# Fitting a minibinder to phage tail assembly chaperone G

How does a protein grip a surface where oily side chains sit among charged ones? Covering hydrocarbon is favorable, but taking water away from a charge is costly unless a partner replaces it. A largely helical site on phage tail assembly chaperone G, from Bacillaceae, poses this problem for a 94-residue minibinder.

Target sequence: MTQKRITIKLWSDAEQKEKTYVAPRTSAKTLLDALRLNKKAEDTVEDLEKSIKVLEEQIKFMVDIFGKQFTYDEFFEGLQSFEISGEISRVLAEVVGYKKIDEEDPDFLQPTETGATSEQ

Starting binder: SEELRRRLRAALRALREVLRRLRNGEGSEEELLREFPALRAEFKRLEQEANAREAAAIFIALNFIDMIIYGGFNASPETLARFERRVSKEIREV

Predicted starting complex, target first:
């Protein structure tokens, strides 16, 4: 097993810089919660109000995965709108241990930003 | 603008077609691995000039693309059909 830790980079308006956070070890409970949340997200896509509630649940889960090193608002404000879904999906996939596209390449497919791998 | 809306509808129709092919097992895996990221990039470009209604549709499209890419392309036919129906709704409403 690689030593790769789950990380996320959030912009901090208060500090005017990008901050990198590292998740503590994941548990089997965290894995099960991620699977359930992924399914709920898939099941609710046609209902706007339910989809919004699932998004809120996903952000709260991000906060929990990272040991509350950042708040709900810091997560939500630390990403551009088009980055939110990608970062949530990526982190949940890493929690459940899915192999990613080009997993062995540090520059694997860049779903978050157009051509800007070096910025993260 | 009317040009942006036209481009957005075209991107949404392309997404729906790729979702349909994935649901039906059509097309090579290599083509799908290229098409989803290409659509993702187009939606990101469109978001930069989108109004609020258009941005909502783009957010939904990006969410579906990211769920598929990071889910390893293993979404069920039922899930993909739900995505297609929602995309059809967004096409009508933008």
């Amino acid at each position: 097993m690689t030593q790769k830790r789950i990380t996320i980079k959030l912009w901090s308006d208060a500090e005017q810089k990008e901050k990198t956070y590292v998740a503590p070890r994941t548990s089997a409970k965290t894995l099960l919660d991620a699977l359930r949340l992924n399914k709920k997200a898939e099941d609710t896509v046609e209902d706007l109000e339910k989809s919004i509630k699932v998004l809120e649940e996903q952000i709260k889960f991000m906060v929990d995965i990272f040991g509350k090193q950042f708040t709900y608002d810091e997560f939500f404000e630390g990403l551009q709108s088009f980055e939110i879904s990608g970062e949530i999906s990526r982190v949940l996939a890493e929690v459940v241990g899915y192999k990613k596209i080009d997993e062995e390449d540090p520059d694997f497919l860049q779903p978050t930003e157009t051509g800007a791998t070096s910025e993260q | 603008s009317e040009e942006l809306r036209r481009r957005l509808r075209a991107a949404l129709r392309a997404l729906r077609e790729v979702l349909r092919r994935l649901r039906n097992g059509e097309g090579s895996e290599e083509e799908l691995l290229r098409e989803f990221p290409a659509l993702r990039a187009e939606f990101k470009r469109l978001e930069q000039e989108a109004n609020a209604r258009e941005a909502a549709a783009i957010f939904i499209a990006l969410n579906f693309i990211d769920m598929i890419i990071y889910g390893g392309f293993n979404a069920s036919p039922e899930t993909l059909a739900r995505f297609e129906r929602r995309v059809s709704k967004e096409i009508r409403e933008v």

All structures and outcomes here are computed predictions, not measurements. Each mutant is made from, and compared with, the baseline, the best design so far. Residues belong to the binder unless marked as the target's.

## 1. M67Y/F83W/R85H

Met67 in helix 3 rests against target Ala41 and Glu42. In helix 4, Phe83 touches target Val45 and Arg85 pairs with target Glu46. How do these replacements affect the bound state?

Result: It is predicted to be greatly destabilized, so the baseline stays. No reliable pose emerges. Larger rings or a lost salt bridge could be responsible.

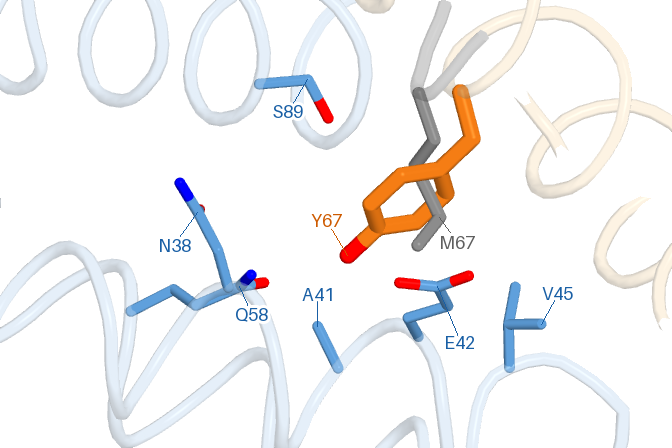
M67Y near target Ala41, Glu42 and Val45, with the old side chain gray, the new orange and target residues blue. In every panel, a dashed line is a polar contact in that particular model; a bond that most other predictions lack is treated as absent in the text.

## 2. R40K

Arg40 in helix 2 only grazes target Phe82 and Gly86. Is R40K worth synthesizing for tighter binding?

Result: Likely yes. Predicted binding improves greatly, making this the baseline. Lys40 forms a salt bridge with target Glu103, which also gains a hydrogen bond from Tyr70 but now lies near the binder's acidic Asp66. The shorter lysine may position its charge better.

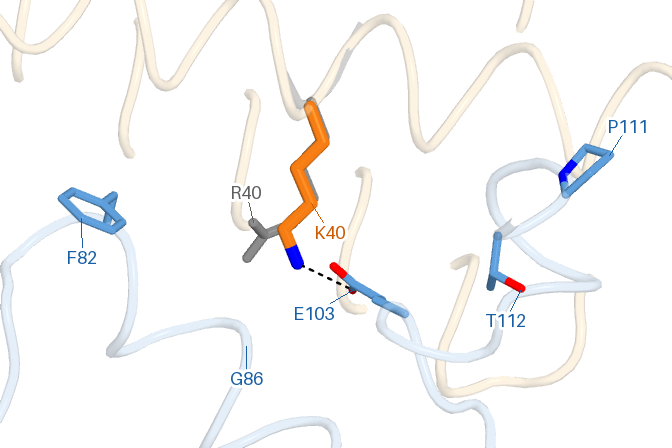
R40K with target Phe82, Gly86 and Glu103.

## 3. F64Y/R82F

Phe64 in helix 3 touches target Val45, while Arg82 in helix 4 forms a salt bridge with target Asp43. Does this mutant bind more tightly than the baseline?

Result: No, it is predicted to bind far less tightly and is dropped. Its placement is uncertain, but phenylalanine cannot pair with an acid, which may contribute.

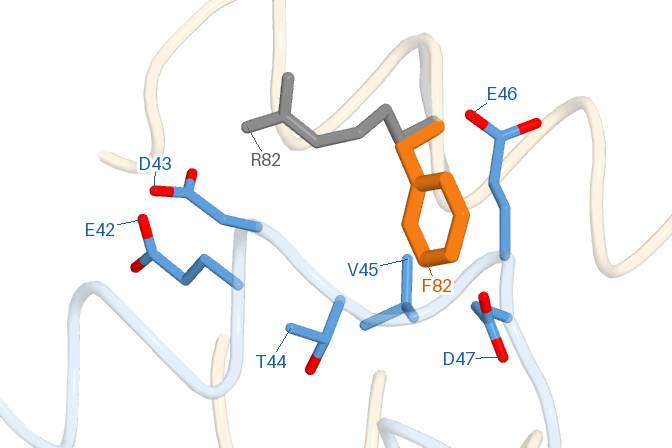
R82F, overlaid on the baseline pose, near target Asp43 and Glu46.

## 4. L33A/P37L/D66N

In helix 2, Leu33 makes no steady contact and Pro37 touches target Phe108. Asp66 in helix 3 hydrogen-bonds to target Ser85 and the Gly86 backbone. How does this mutant stack up against the baseline?

Result: Ahead in predicted binding, so all three replacements carry forward. Leu37 reaches target Glu103, Phe108 and Leu109, while Asn66 keeps the bond to target Ser85. Broader packing and less repulsion from target Glu103 may both help.

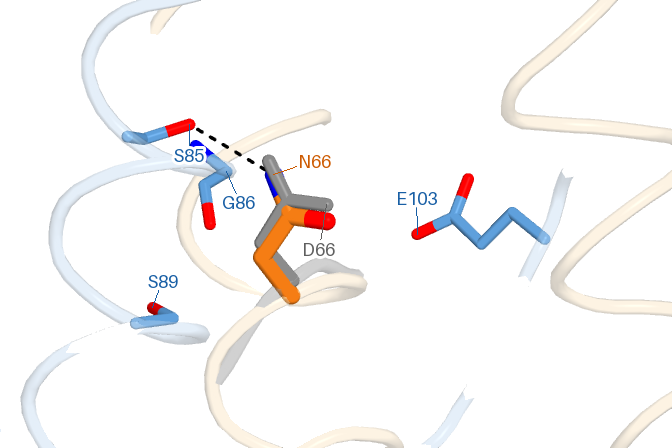
D66N with target Ser85, Gly86 and Glu103.

## 5. N63E/R86W

Asn63 in helix 3 lies against target Ser85, and Arg86 in helix 4 hydrogen-bonds to the backbone of target Val45. Does binding go up, down or stay flat?

Result: Sharply down in the prediction, so the baseline holds. Glu63 bonds to target Ser85 and Trp86 meets target Glu46, but Leu62 leaves target Phe82. The new contacts may cost the surrounding fit.

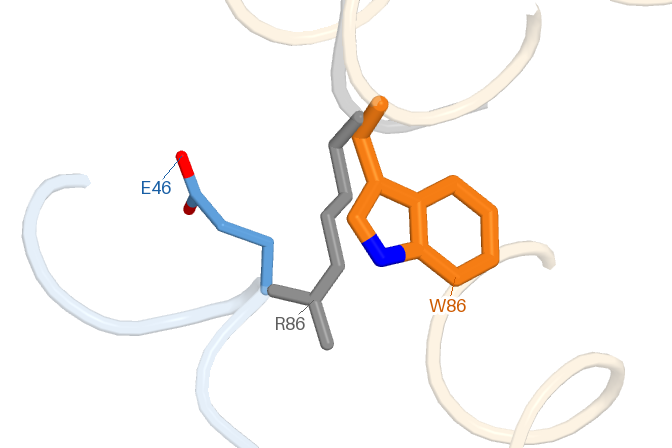
R86W beside target Glu46, with the old binder overlaid on the new pose.

## 6. E30T/L37Q/G71L

In helix 2, Glu30 brushes target Gln110 and Leu37 contacts target Glu103, Phe108 and Leu109. Gly71 in helix 3 grazes target Tyr98. Would this mutant outcompete the baseline?

Result: No, it is expected to lose heavily and is set aside. Leu71 nestles against target Asn38, Leu92, Ala93 and Tyr98, but Gln37 disengages, and Lys40 and Tyr70 release target Glu103. These losses probably outweigh the added packing.

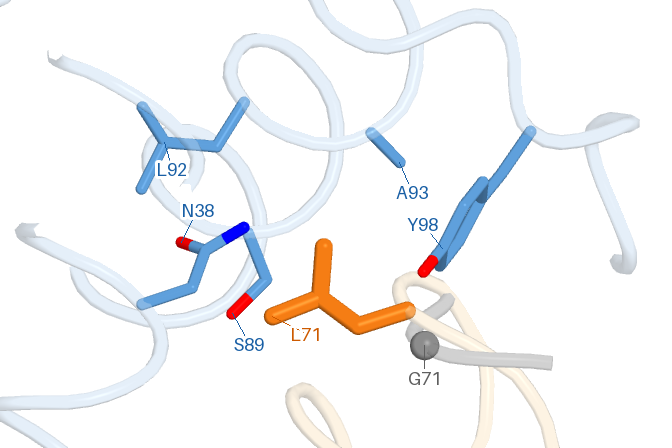
G71L among target Asn38, Leu92, Ala93 and Tyr98.

## 7. A33L/E90R

Neither Ala33 in helix 2 nor Glu90 in helix 4 steadily touches the target. What is the impact on the bound state?

Result: The modelled complex is strongly destabilized, and neither replacement is kept. Thr79 loses its hydrogen bond to target Glu42, among other indirect losses, but neither new residue makes steady contact, so the cause is unclear.

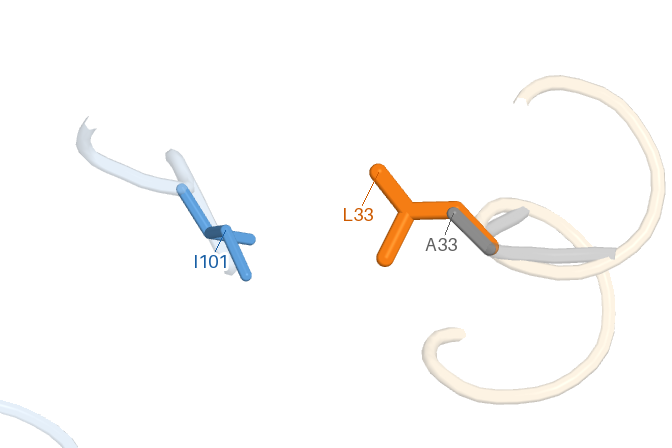
A33L and target Ile101, with the old binder overlaid on the new pose.

## 8. L62T/N66Q

In helix 3, Leu62 leans on target Phe82 and Asn66 bonds to target Ser85. Is this mutant worth making for a tighter grip?

Result: No, predicted binding is much worse, and the baseline remains. Both interactions disappear, though Gln66 still touches target Gly86. Threonine may be too short for its partner, or glutamine too long.

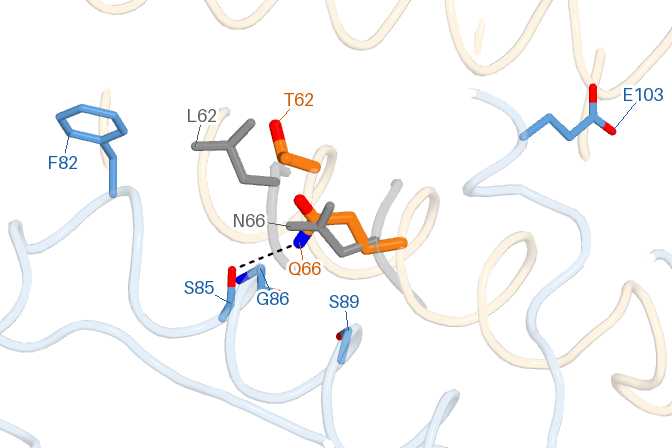
L62T/N66Q with target Phe82, Ser85 and Gly86.

## 9. E47T/N66L/R86I

Glu47, Asn66 and Arg86, in helices 2, 3 and 4, hydrogen-bond to target Ser81, Ser85 and the Val45 backbone, respectively. Does this mutant hold the target more tightly?

Result: No, far less tightly by prediction, and it is discarded. There is no dependable pose. Disturbing several hydrogen bonds together is a plausible cause.

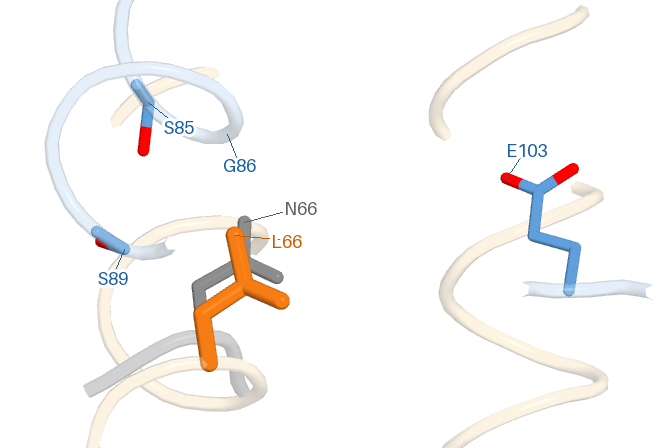
N66L near target Ser85 and Gly86.

## 10. F64I/R86A

Phe64 and Arg86 both meet target Val45, through packing and a backbone hydrogen bond, respectively. How does this mutant compare with the baseline?

Result: It is predicted to be ahead and becomes the baseline. Ile64 and Ala86 both touch target Val45, Ala56 and Phe59 gain target Leu48, and Phe59 also reaches target Ser51. Smaller side chains may let the helices settle closer, outweighing the lost hydrogen bonding.

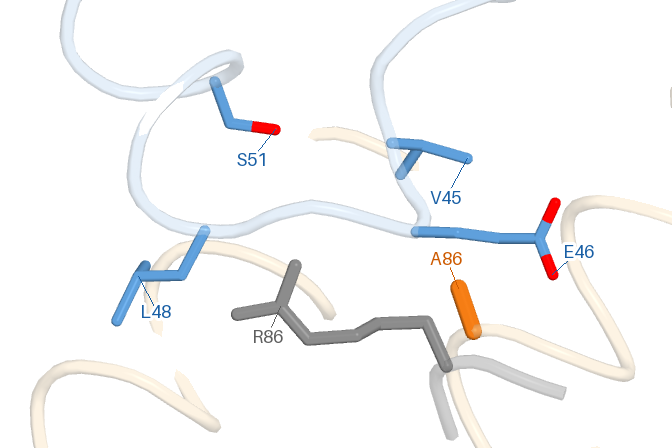
R86A with target Val45, Glu46 and Leu48.

## 11. R34Y/I64M/G71E

Arg34 in helix 2 touches target Leu109, Ile64 meets target Val45, and Gly71 skims target Tyr98. Is binding up, down or flat?

Result: Predicted binding is far down, leaving the baseline unchanged. Tyr34 bonds to the backbone of target Leu109 and Met64 retains target Val45. Glu71 approaches target Glu42, so repulsion may contribute.

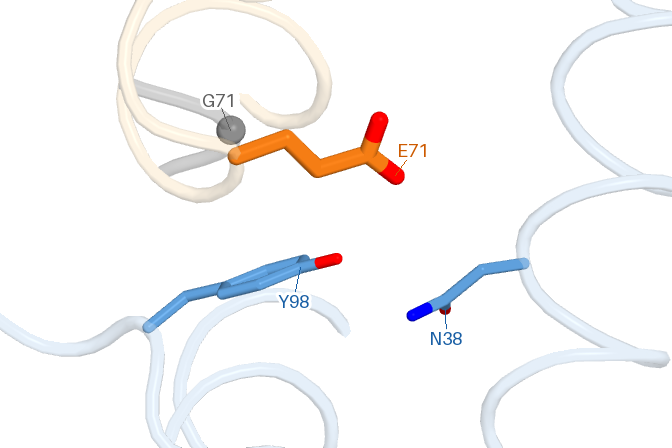
G71E near target Asn38 and Tyr98.

## 12. A56I/T79V

Ala56 in helix 3 contacts target Leu48, and Thr79 in helix 4 contacts target Glu42. Would this mutant beat the baseline to the target?

Result: No, it is predicted to lose and is not kept. Both positions retain their partners, but Phe59 loses target Ser51 and Ile60 loses target Leu48. The bulkier Ile56 may push its neighbors away.

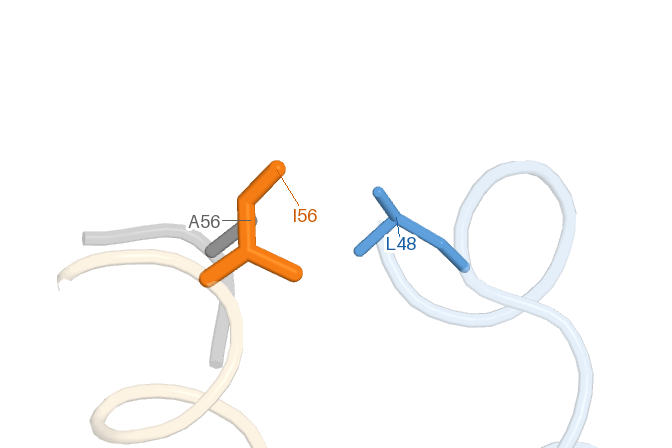
A56I beside target Leu48.

## 13. R82Y

Arg82 pairs with target Asp43 and lies along target Val45 and Glu46. What does R82Y do to the bound state?

Result: It is severely destabilized in the prediction, so arginine stays. No trustworthy pose remains. This lone replacement suggests that the acidic patch favors a flexible, positive side chain over a neutral ring.

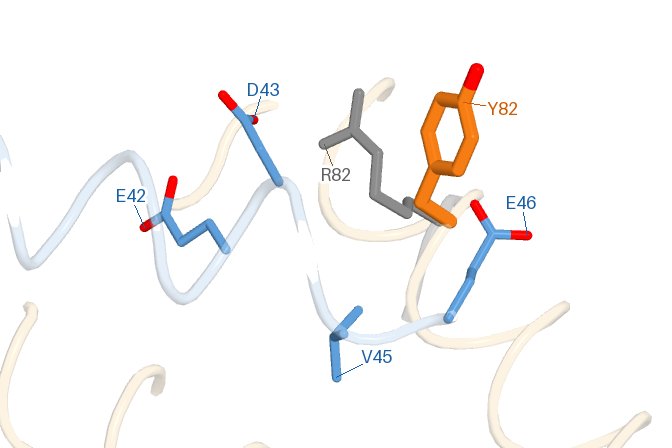
R82Y, overlaid on the baseline pose, near target Asp43 and Glu46.

## 14. I64L/I69E

In helix 3, Ile64 touches target Val45 and Ile69 touches target Phe108. Does this mutant merit synthesis for tighter binding?

Result: No, it is expected to bind worse, and the baseline stands. Leu64 keeps its partner and Glu69 pairs with target Lys100, but Lys40 loses its bridge to target Glu103 and Phe59 loses target Leu48 and Ser51. The new salt bridge apparently cannot repay these losses.

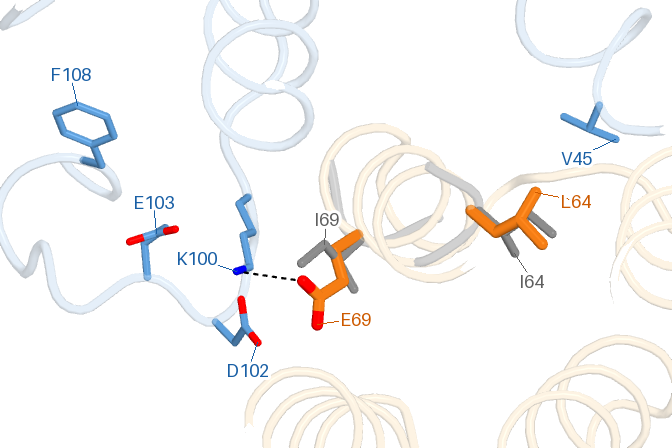
I64L/I69E with target Val45, Lys100 and Phe108.

## 15. A56G/F59R/R82D

Ala56 touches target Leu48, Phe59 in helix 3 spans target Leu48, Ser51, Ile52 and Leu55, and Arg82 pairs with target Asp43. Where does this mutant stand against the baseline?

Result: Far behind in predicted binding, and it is dropped without a credible pose. Charge on an oily patch, an acid facing acids and a helix-loosening glycine could each hurt.

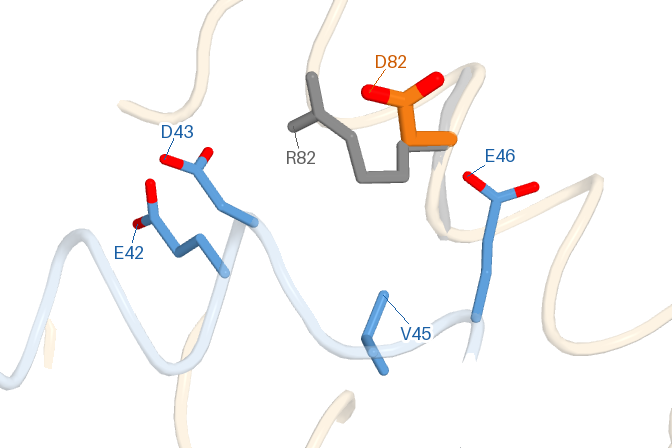
R82D, overlaid on the baseline pose, near target Glu42, Asp43 and Glu46.

## 16. I60M

Ile60 in helix 3 sits against target Leu48. Does I60M send binding up, down or nowhere?

Result: Down, as computed, so isoleucine stays. Met60 merely brushes target Val45, and Phe59 loses target Leu48 and Ser51. Branched isoleucine probably supports this cluster better than flexible methionine.

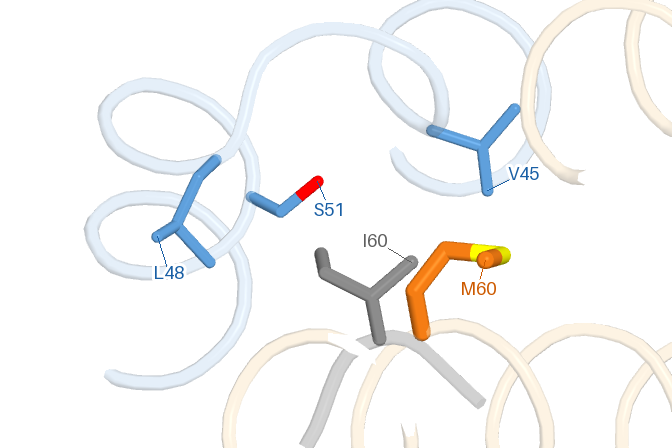
I60M with target Val45, Leu48 and Ser51.

## 17. L62T/R82Y

Leu62 contacts target Phe82, and Arg82 bridges to target Asp43. Would this mutant outcompete the baseline?

Result: No, it is predicted to lose badly and is not adopted. Its pose is unresolved. R82Y alone already carries a large penalty, so the share of L62T is unknown.

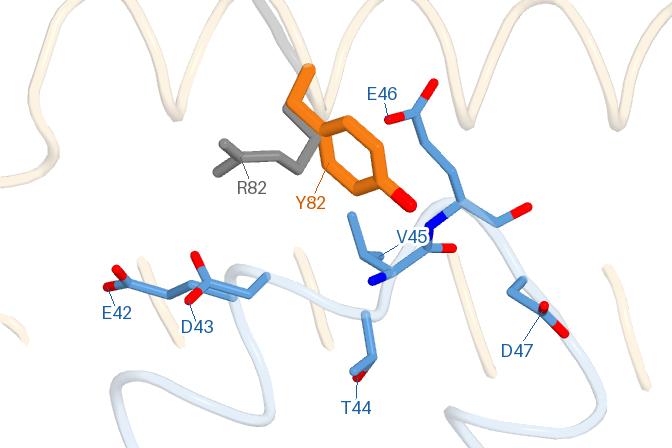
R82Y, overlaid on the baseline pose, with target Asp43, Val45 and Glu46.

## What does this target want from a binder?

The best design is mutant 10, carrying L33A/P37L/R40K/F64I/D66N/R86A. It is predicted to bind far better than the start.

Final binder: SEELRRRLRAALRALREVLRRLRNGEGSEEELAREFLALKAEFKRLEQEANAREAAAIFIALNIINMIIYGGFNASPETLARFERAVSKEIREV

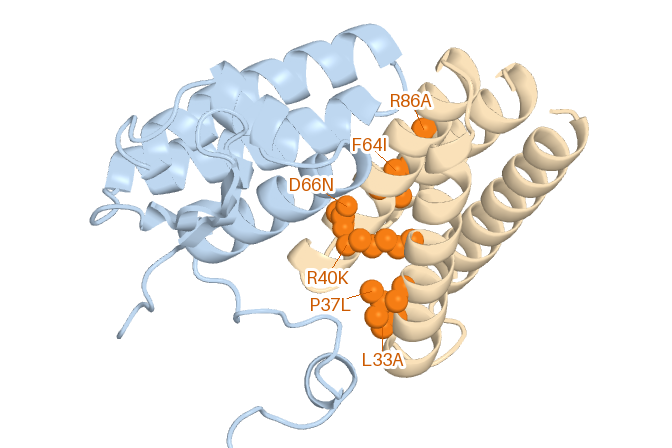
The final complex, with the target pale blue, the binder pale orange and side chains that differ from the start as orange spheres.

The predictions favor positive charges facing the target's acids: Lys40 at target Glu103 and Arg82 at target Asp43. They also favor branched Ile60 against target Leu48. Single replacements support each of these.

The remaining preferences rest on contacts and combined replacements, so they are less certain. Hydrophobic side chains suit Phe59 at the target's Leu48 to Leu55 patch, Leu62 at target Phe82, Ile64 at target Val45, and Leu37 and Ile69 at target Phe108. Neutral Asn66 and Tyr70 supply hydrogen bonds to target Ser85 and Glu103, while small residues at 56, 71 and 86 appear to leave room for a close fit.

The predictions discourage placing acids beside target acids, making the hydrophobic contacts polar, and adding bulk that wins a local contact while displacing its neighbors.